# Reading a nanobody interface, swap by swap

The target, a ketopantoate reductase C-terminal domain-containing protein from Pseudomonas: MTQDIAGSQRHPPSNFAKTPIDEMGLPPHLLNELQVQLDKIHTDATHEMLVHDLIYAKGLLRGLEVGKVLPTSQCLNLLELIENAYVNRDAQLRHGTV

The starting binder, a nanobody numbered sequentially along its chain: QVQLVESGGGLVQAGGSLRLSCAASGFTSRHQQMWWYRQAPGKEREWVAAIFSVVRFAWYADSVKGRFTISRDNAKNTVYLQMNSLKPEDTAVYYCNVRVPRSVTDTDNYWGQGTQVTVSA

Co-folded model of the target and the binder:
Amino acid sequence: MTQDIAGSQRHPPSNFAKTPIDEMGLPPHLLNELQVQLDKIHTDATHEMLVHDLIYAKGLLRGLEVGKVLPTSQCLNLLELIENAYVNRDAQLRHGTV
Amino acid sequence: QVQLVESGGGLVQAGGSLRLSCAASGFTSRHQQMWWYRQAPGKEREWVAAIFSVVRFAWYADSVKGRFTISRDNAKNTVYLQMNSLKPEDTAVYYCNVRVPRSVTDTDNYWGQGTQVTVSA
Repeated sequence: MTQDIAGSQRHPPSNFAKTPIDEMGLPPHLLNELQVQLDKIHTDATHEMLVHDLIYAKGLLRGLEVGKVLPTSQCLNLLELIENAYVNRDAQLRHGTV
Repeated sequence: QVQLVESGGGLVQAGGSLRLSCAASGFTSRHQQMWWYRQAPGKEREWVAAIFSVVRFAWYADSVKGRFTISRDNAKNTVYLQMNSLKPEDTAVYYCNVRVPRSVTDTDNYWGQGTQVTVSA
């Protein structure tokens, strides 16, 4: 009943053995690039860096969507992962946990 | 046709609890982002809590963290806000907000009518 949500640490397993992006069947070069973008967002030290990296990642996804490299449904799954990473990191920066 | 119906508001004494519901209908997408906002008299509407559908993380404003819990029932397409240890400053109209991305850059945004929560001393 709670399948498909693995890896988002909702309450959260301390492990990340299966992240949602690894399960999306992406070509290896796209998986690598998108993982790089997620890693940047997870580690941004300032809100300004975070906003920049969010916009960049969304631009990348929009390019993949418009160019029909990925179907829209998959782009929306990736958008949710990126926006979740943003919201989580923004909360960390506001609470001083970094 | 999209509809959001909030319920569960009311009058409660400080320290009490309420559970708000937002029933959503007319949506066909799994990528719903569900939010609660509130607006006290004379104040700007402020974010309270959010839950995303794929990753299922929940986020809370500092003022409610530890006291409020957002959850969702995907089978009923309903989001809940459990409010515990209520304070008079929690008095507000609470709004359900659902955001439904149709593309990476195009997001439909829906609001409910609001439900009043009043916390008396």

The site is largely helical. The binder's CDR1 and CDR2 loops face the stretch from target Leu76 to Asn88, while CDR3 meets target Lys58, Leu61, Arg62 and Glu65. Every structure and outcome here is computed, not measured. Each candidate is compared with the incumbent, the best design so far.

## Arg56Asp + Phe57Tyr

Q: Would Arg56Asp + Phe57Tyr help or hurt the predicted interaction?

A: Hurt. In CDR2, Arg56 rests against target Ile5 and Phe57 against target Asn84. With a charge reversed and a hydroxyl added, the binder cannot be placed reliably, and neither swap can be singled out.

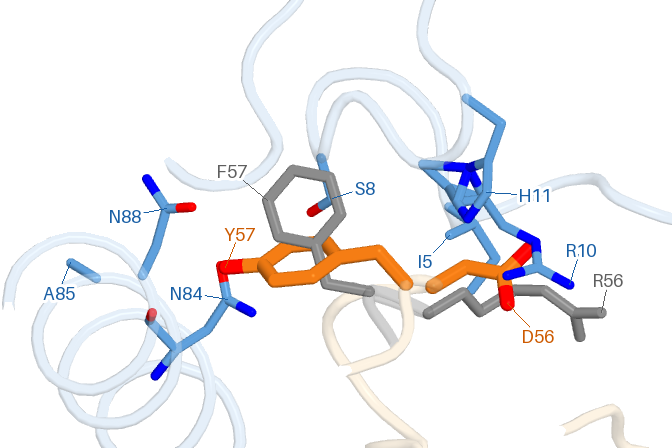
Arg56Asp + Phe57Tyr near target Ile5, Arg10 and Asn84, with old side chains gray, new ones orange and target residues blue. In every panel, a dashed line is a polar contact in that particular model; only those that persist from model to model count as bonds in the text.

## Val55Thr + Val104Leu

Q: Would trading the incumbent for Val55Thr + Val104Leu improve our design?

A: No, it is a predicted setback. Val55 in CDR2 touches target Leu81. Val104 in CDR3 nestles among target Lys58, Leu61, Arg62 and Glu65, its backbone hydrogen-bonded to Glu65. No dependable pose emerges; added polarity at 55 or bulk at 104 could be responsible.

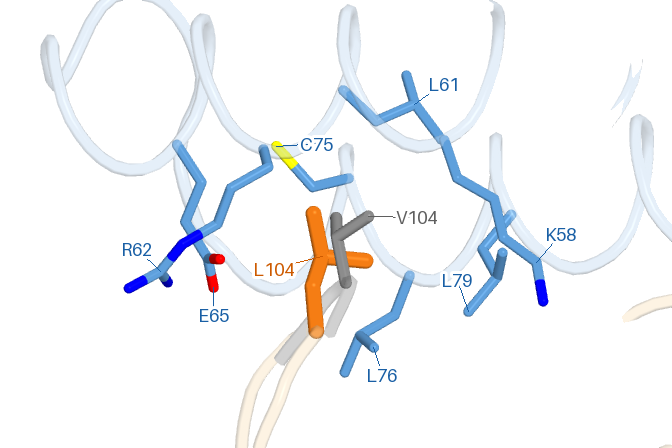
Val104Leu among target Lys58, Leu61, Arg62 and Glu65.

## Trp59Leu

Q: In the model, does Trp59Leu tighten or loosen the complex?

A: It tightens the modelled complex, and Leu59 is carried forward. This CDR2 position meets target Asn84, Val87 and Asn88 both before and after. The binder shifts, and its framework Asp62 loses a hydrogen bond to target His95. Perhaps the smaller side chain lets it settle more comfortably against the helix.

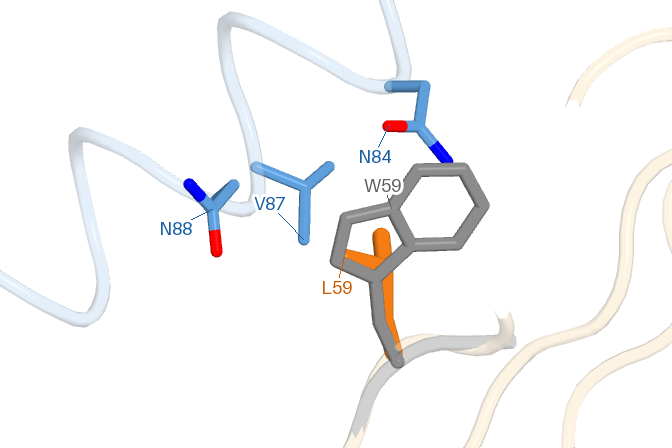
Trp59Leu beside target Asn84, Val87 and Asn88.

## Val54Lys

Q: What would you expect from Val54Lys?

A: Expect weaker binding, probably. Either residue at this CDR2 position touches target Asn77 and Glu80 and makes a backbone hydrogen bond to Glu80. Lysine gains no salt bridge despite the nearby acid, and the unchanged contacts leave the decline unexplained.

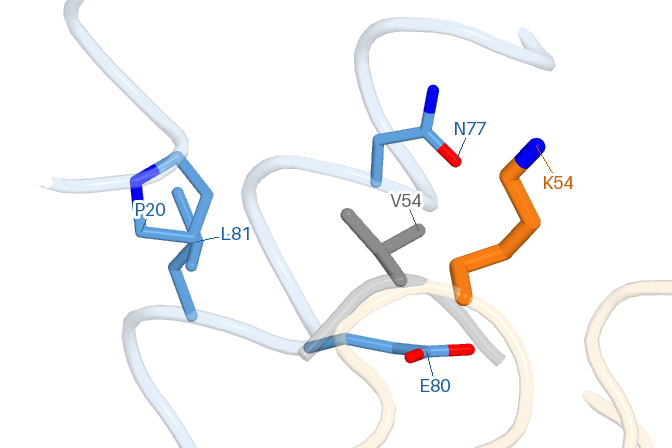
Val54Lys beside target Asn77 and Glu80.

## Ser103Ile

Q: Is predicted binding preserved, improved or reduced following Ser103Ile?

A: Preserved, so the incumbent stays. Ser103 in CDR3 only grazes target Arg62, Glu65, Leu76 and Leu79, whereas isoleucine leans on Glu65. The pose moves, binder Ser53 gains a hydrogen bond to target Glu80, and binder Val104 reaches target Cys75. Extra contacts need not make a better design.

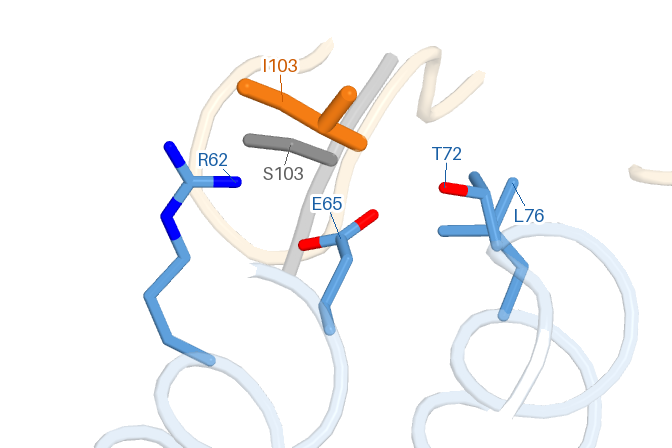
Ser103Ile near target Arg62, Glu65 and Leu76.

## Ser53Ala

Q: Would Ser53Ala help or hurt the modelled interaction?

A: Neither, really, and serine stays. This CDR2 residue bonds to target Glu80 through its backbone, which alanine does equally well. The hydroxyl seems dispensable here.

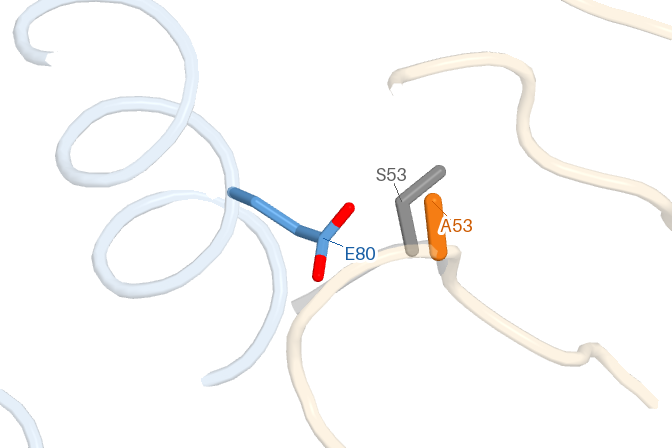
Ser53Ala beside target Glu80.

## His31Phe + Trp35Ala

Q: Would His31Phe + Trp35Ala be an improvement on the incumbent?

A: No, a large predicted setback. In CDR1, His31 touches target Ser73, Leu76 and Asn77, hydrogen-bonding to Asn77, while Trp35 covers target Val87. The candidate has no trustworthy placement. Phenylalanine cannot make that bond and alanine removes most of the cover, so either may be at fault.

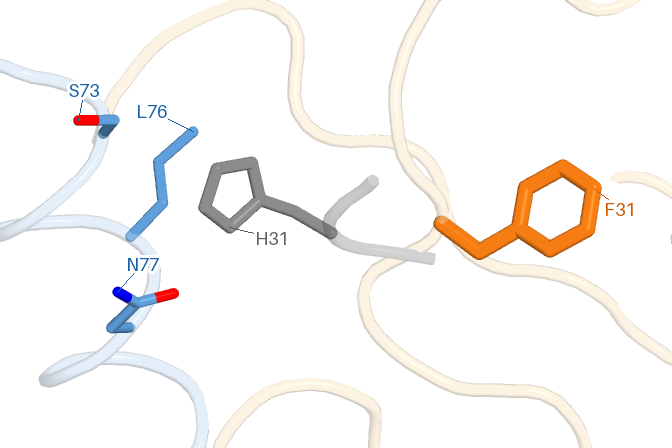
His31Phe near target Ser73, Leu76 and Asn77.

## Val104Met

Q: Does Val104Met tighten or loosen the computed complex?

A: It loosens it greatly in the model. Valine's seat among target Lys58, Leu61, Arg62 and Glu65 gives way to an uncertain pose. This swap acts alone, and the earlier leucine candidate also fared worse, suggesting that the hollow suits a short, branched side chain.

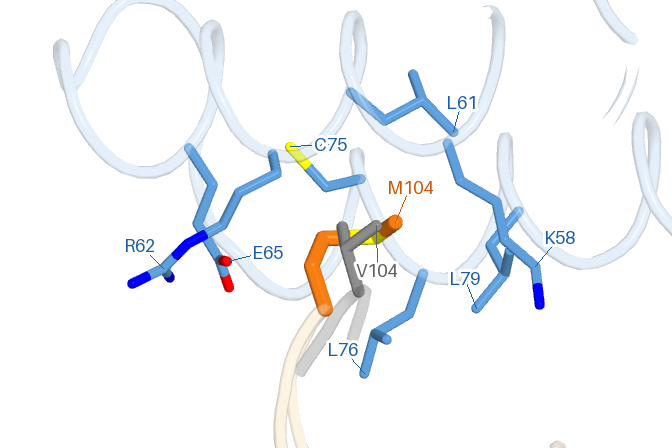
Val104Met among target Lys58, Leu61, Arg62 and Glu65.

## Phe57Ser + Leu59Ala

Q: What would you expect if Phe57Ser + Leu59Ala were applied?

A: Expect stronger binding, probably; both swaps enter the incumbent. Position 57 merely brushes target Asn84 before and after, while Ala59 only skims Asn84, Val87 and Asn88, where leucine made firm contact. The binder shifts, bringing its Val104 against target Cys75. Trimming CDR2 may permit better seating, though the credit cannot be divided.

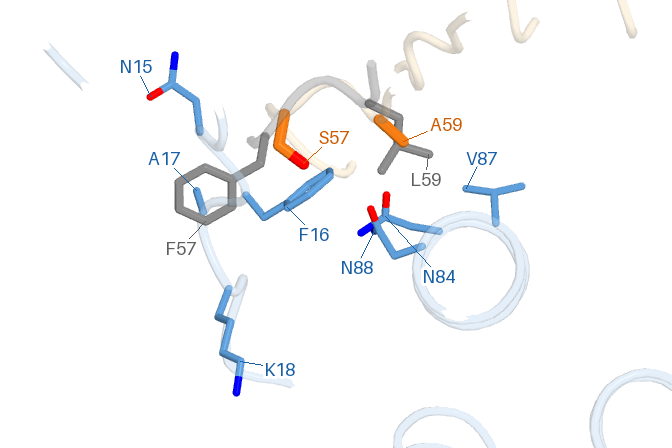
Phe57Ser + Leu59Ala near target Asn84, Val87 and Asn88.

## Ala59Pro

Q: Is predicted binding preserved, improved or reduced by Ala59Pro?

A: Improved, and Pro59 is kept. Where alanine hardly reaches the helix, proline sits against target Val87, and binder Ser53 gains a hydrogen bond to target Glu80. The compact ring plausibly supplies nonpolar contact with little bulk, and may stiffen the backbone.

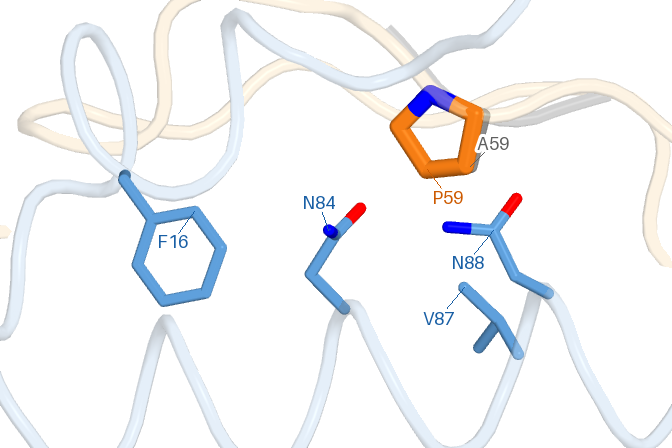
Ala59Pro beside target Asn84, Val87 and Asn88.

## His31Val + Ser103Leu

Q: Would His31Val + Ser103Leu help or hurt the predicted interaction?

A: Hurt, badly. His31 now hydrogen-bonds to target Asn77 and the backbone of target Ser73, while Ser103 lightly brushes target Arg62, Glu65 and Leu76. The candidate cannot be positioned with confidence. Since isoleucine was tolerated at 103, losing histidine is the likelier cause, though it is not isolated.

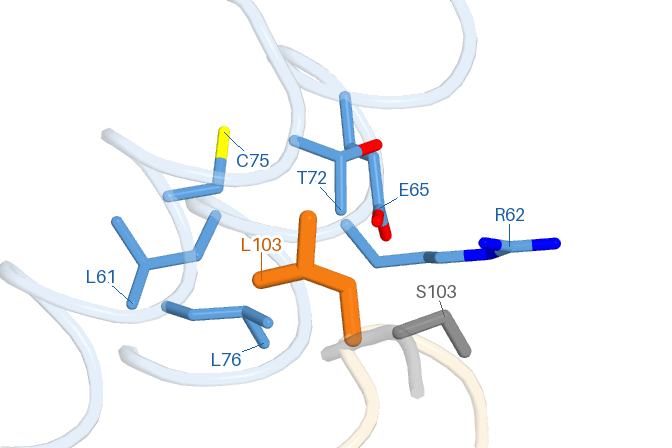
Ser103Leu near target Arg62, Glu65 and Leu76.

## Ser57Phe

Q: Would replacing the incumbent with Ser57Phe improve our design?

A: No, it is predicted to be a lateral move, so serine remains. The restored ring touches target Lys18, whereas serine grazes target Asn84. With Pro59 present, position 57 seems to matter little, hinting that the earlier paired gain owed more to position 59.

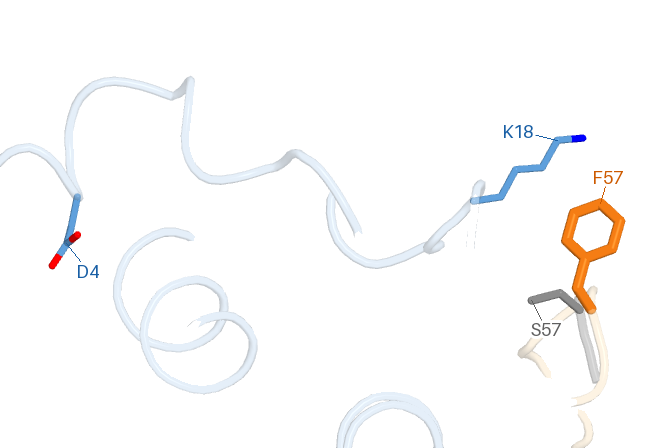
Ser57Phe near target Asp4 and Lys18.

## Ser103Trp + Thr105Trp

Q: In the model, does Ser103Trp + Thr105Trp tighten or loosen the complex?

A: It loosens the modelled complex. Trp103 presses on target Arg62, which serine only brushes. Thr105 touches Arg62 too; Trp105 extends to target Ile55 and Lys58 and hydrogen-bonds to the Lys58 backbone. These gains do not explain the decline, although such large rings may crowd CDR3.

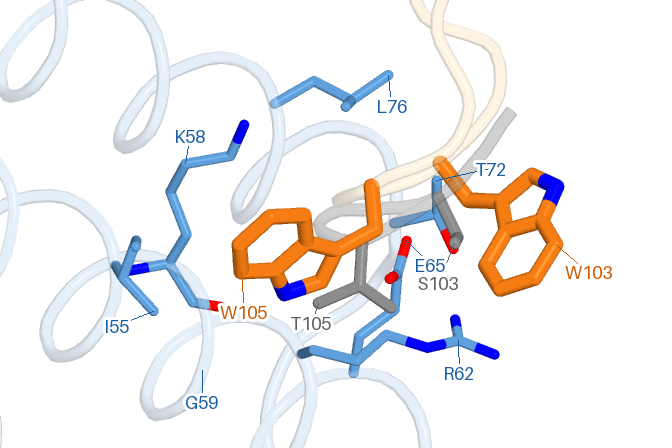
Ser103Trp + Thr105Trp near target Ile55, Lys58 and Arg62.

## Val54Ser

Q: What would you expect from Val54Ser?

A: Expect roughly unchanged binding, so valine stays. Serine keeps the backbone bond to target Glu80 and adds hydrogen bonds to Glu80 and the backbone of target Asn77. It gives up valine's packing against Glu80, and binder Val55 loses its backbone bond there. Gains and losses appear to cancel.

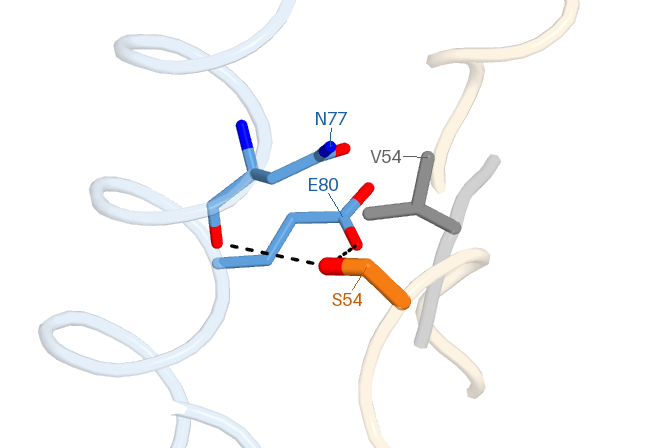
Val54Ser beside target Asn77 and Glu80.

## Val55Leu + Thr105Glu

Q: Is predicted binding preserved, improved or reduced following Val55Leu + Thr105Glu?

A: Reduced. Leu55 keeps valine's contacts with target Glu80, Leu81 and Asn84, and Glu105, like threonine, touches target Arg62 without a salt bridge. Binder Trp47 gains target Ala91, but binder Val104 loses target Lys58 and Cys75. That looser CDR3 fit may explain the result, whichever swap causes it.

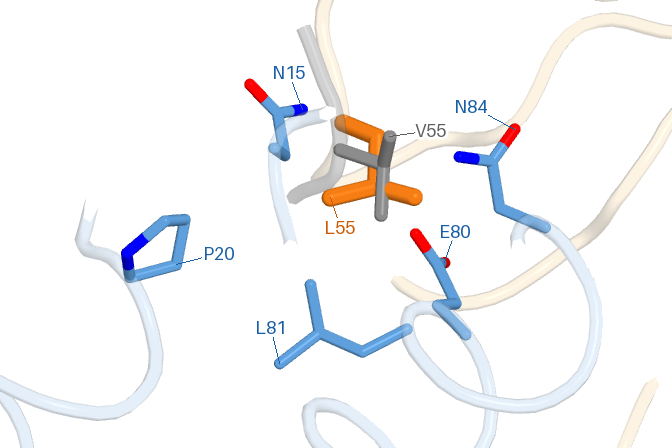
Val55Leu near target Glu80, Leu81 and Asn84.

## Ser53Asn + Pro101Ala

Q: Would Ser53Asn + Pro101Ala help or hurt the modelled interaction?

A: Neither, really, and the incumbent holds. Asn53 retains serine's hydrogen bonds to target Glu80 and lies closer against it. In CDR3, Ala101 meets target Leu76, which proline only skims. Binder Val55 loses its backbone bond to Glu80, possibly offsetting these additions.

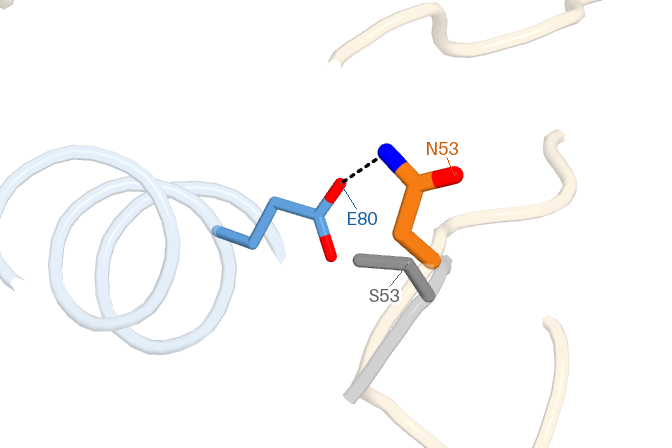
Ser53Asn beside target Glu80.

## What the target asks of a binder

The best design overall carries Phe57Ser + Trp59Pro relative to the start. It is predicted to be far better, with moderate confidence in its interface.

Its sequence: QVQLVESGGGLVQAGGSLRLSCAASGFTSRHQQMWWYRQAPGKEREWVAAIFSVVRSAPYADSVKGRFTISRDNAKNTVYLQMNSLKPEDTAVYYCNVRVPRSVTDTDNYWGQGTQVTVSA

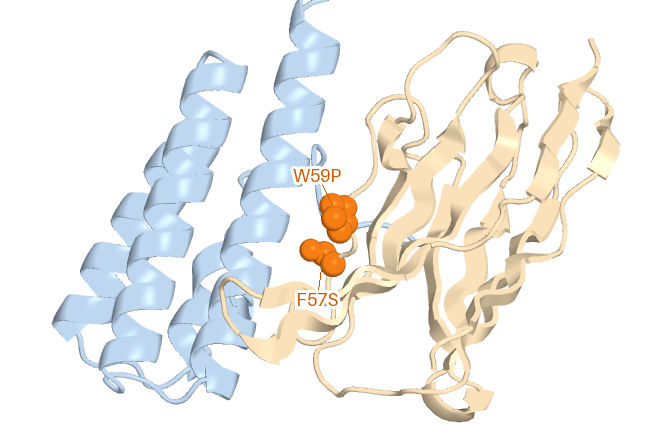
The whole final complex, with the target pale blue, the binder pale orange and side chains that differ from the start as orange spheres.

The predictions favor a compact residue at binder position 59, with proline against target Val87 the best tried. They favor keeping Val104 in the hollow around target Leu61 and Glu65, and probably His31 for its hydrogen bonds to target Ser73 and Asn77.

Target Glu80 is held by the backbone of binder residues 53 to 55, where small side chains serve well. Binder Phe52 lies along the same helix, Gln33 bonds to target Glu83, and Trp35 and Trp47 cover target Val87, though none of these is tested alone.

Binder positions 53, 57 and 103 allow some variety without predicted gain. The models argue against tryptophan at 59, longer side chains at 104, lysine at 54, and paired tryptophans at 103 and 105. On this target, a comfortable fit appears to matter more than added contacts.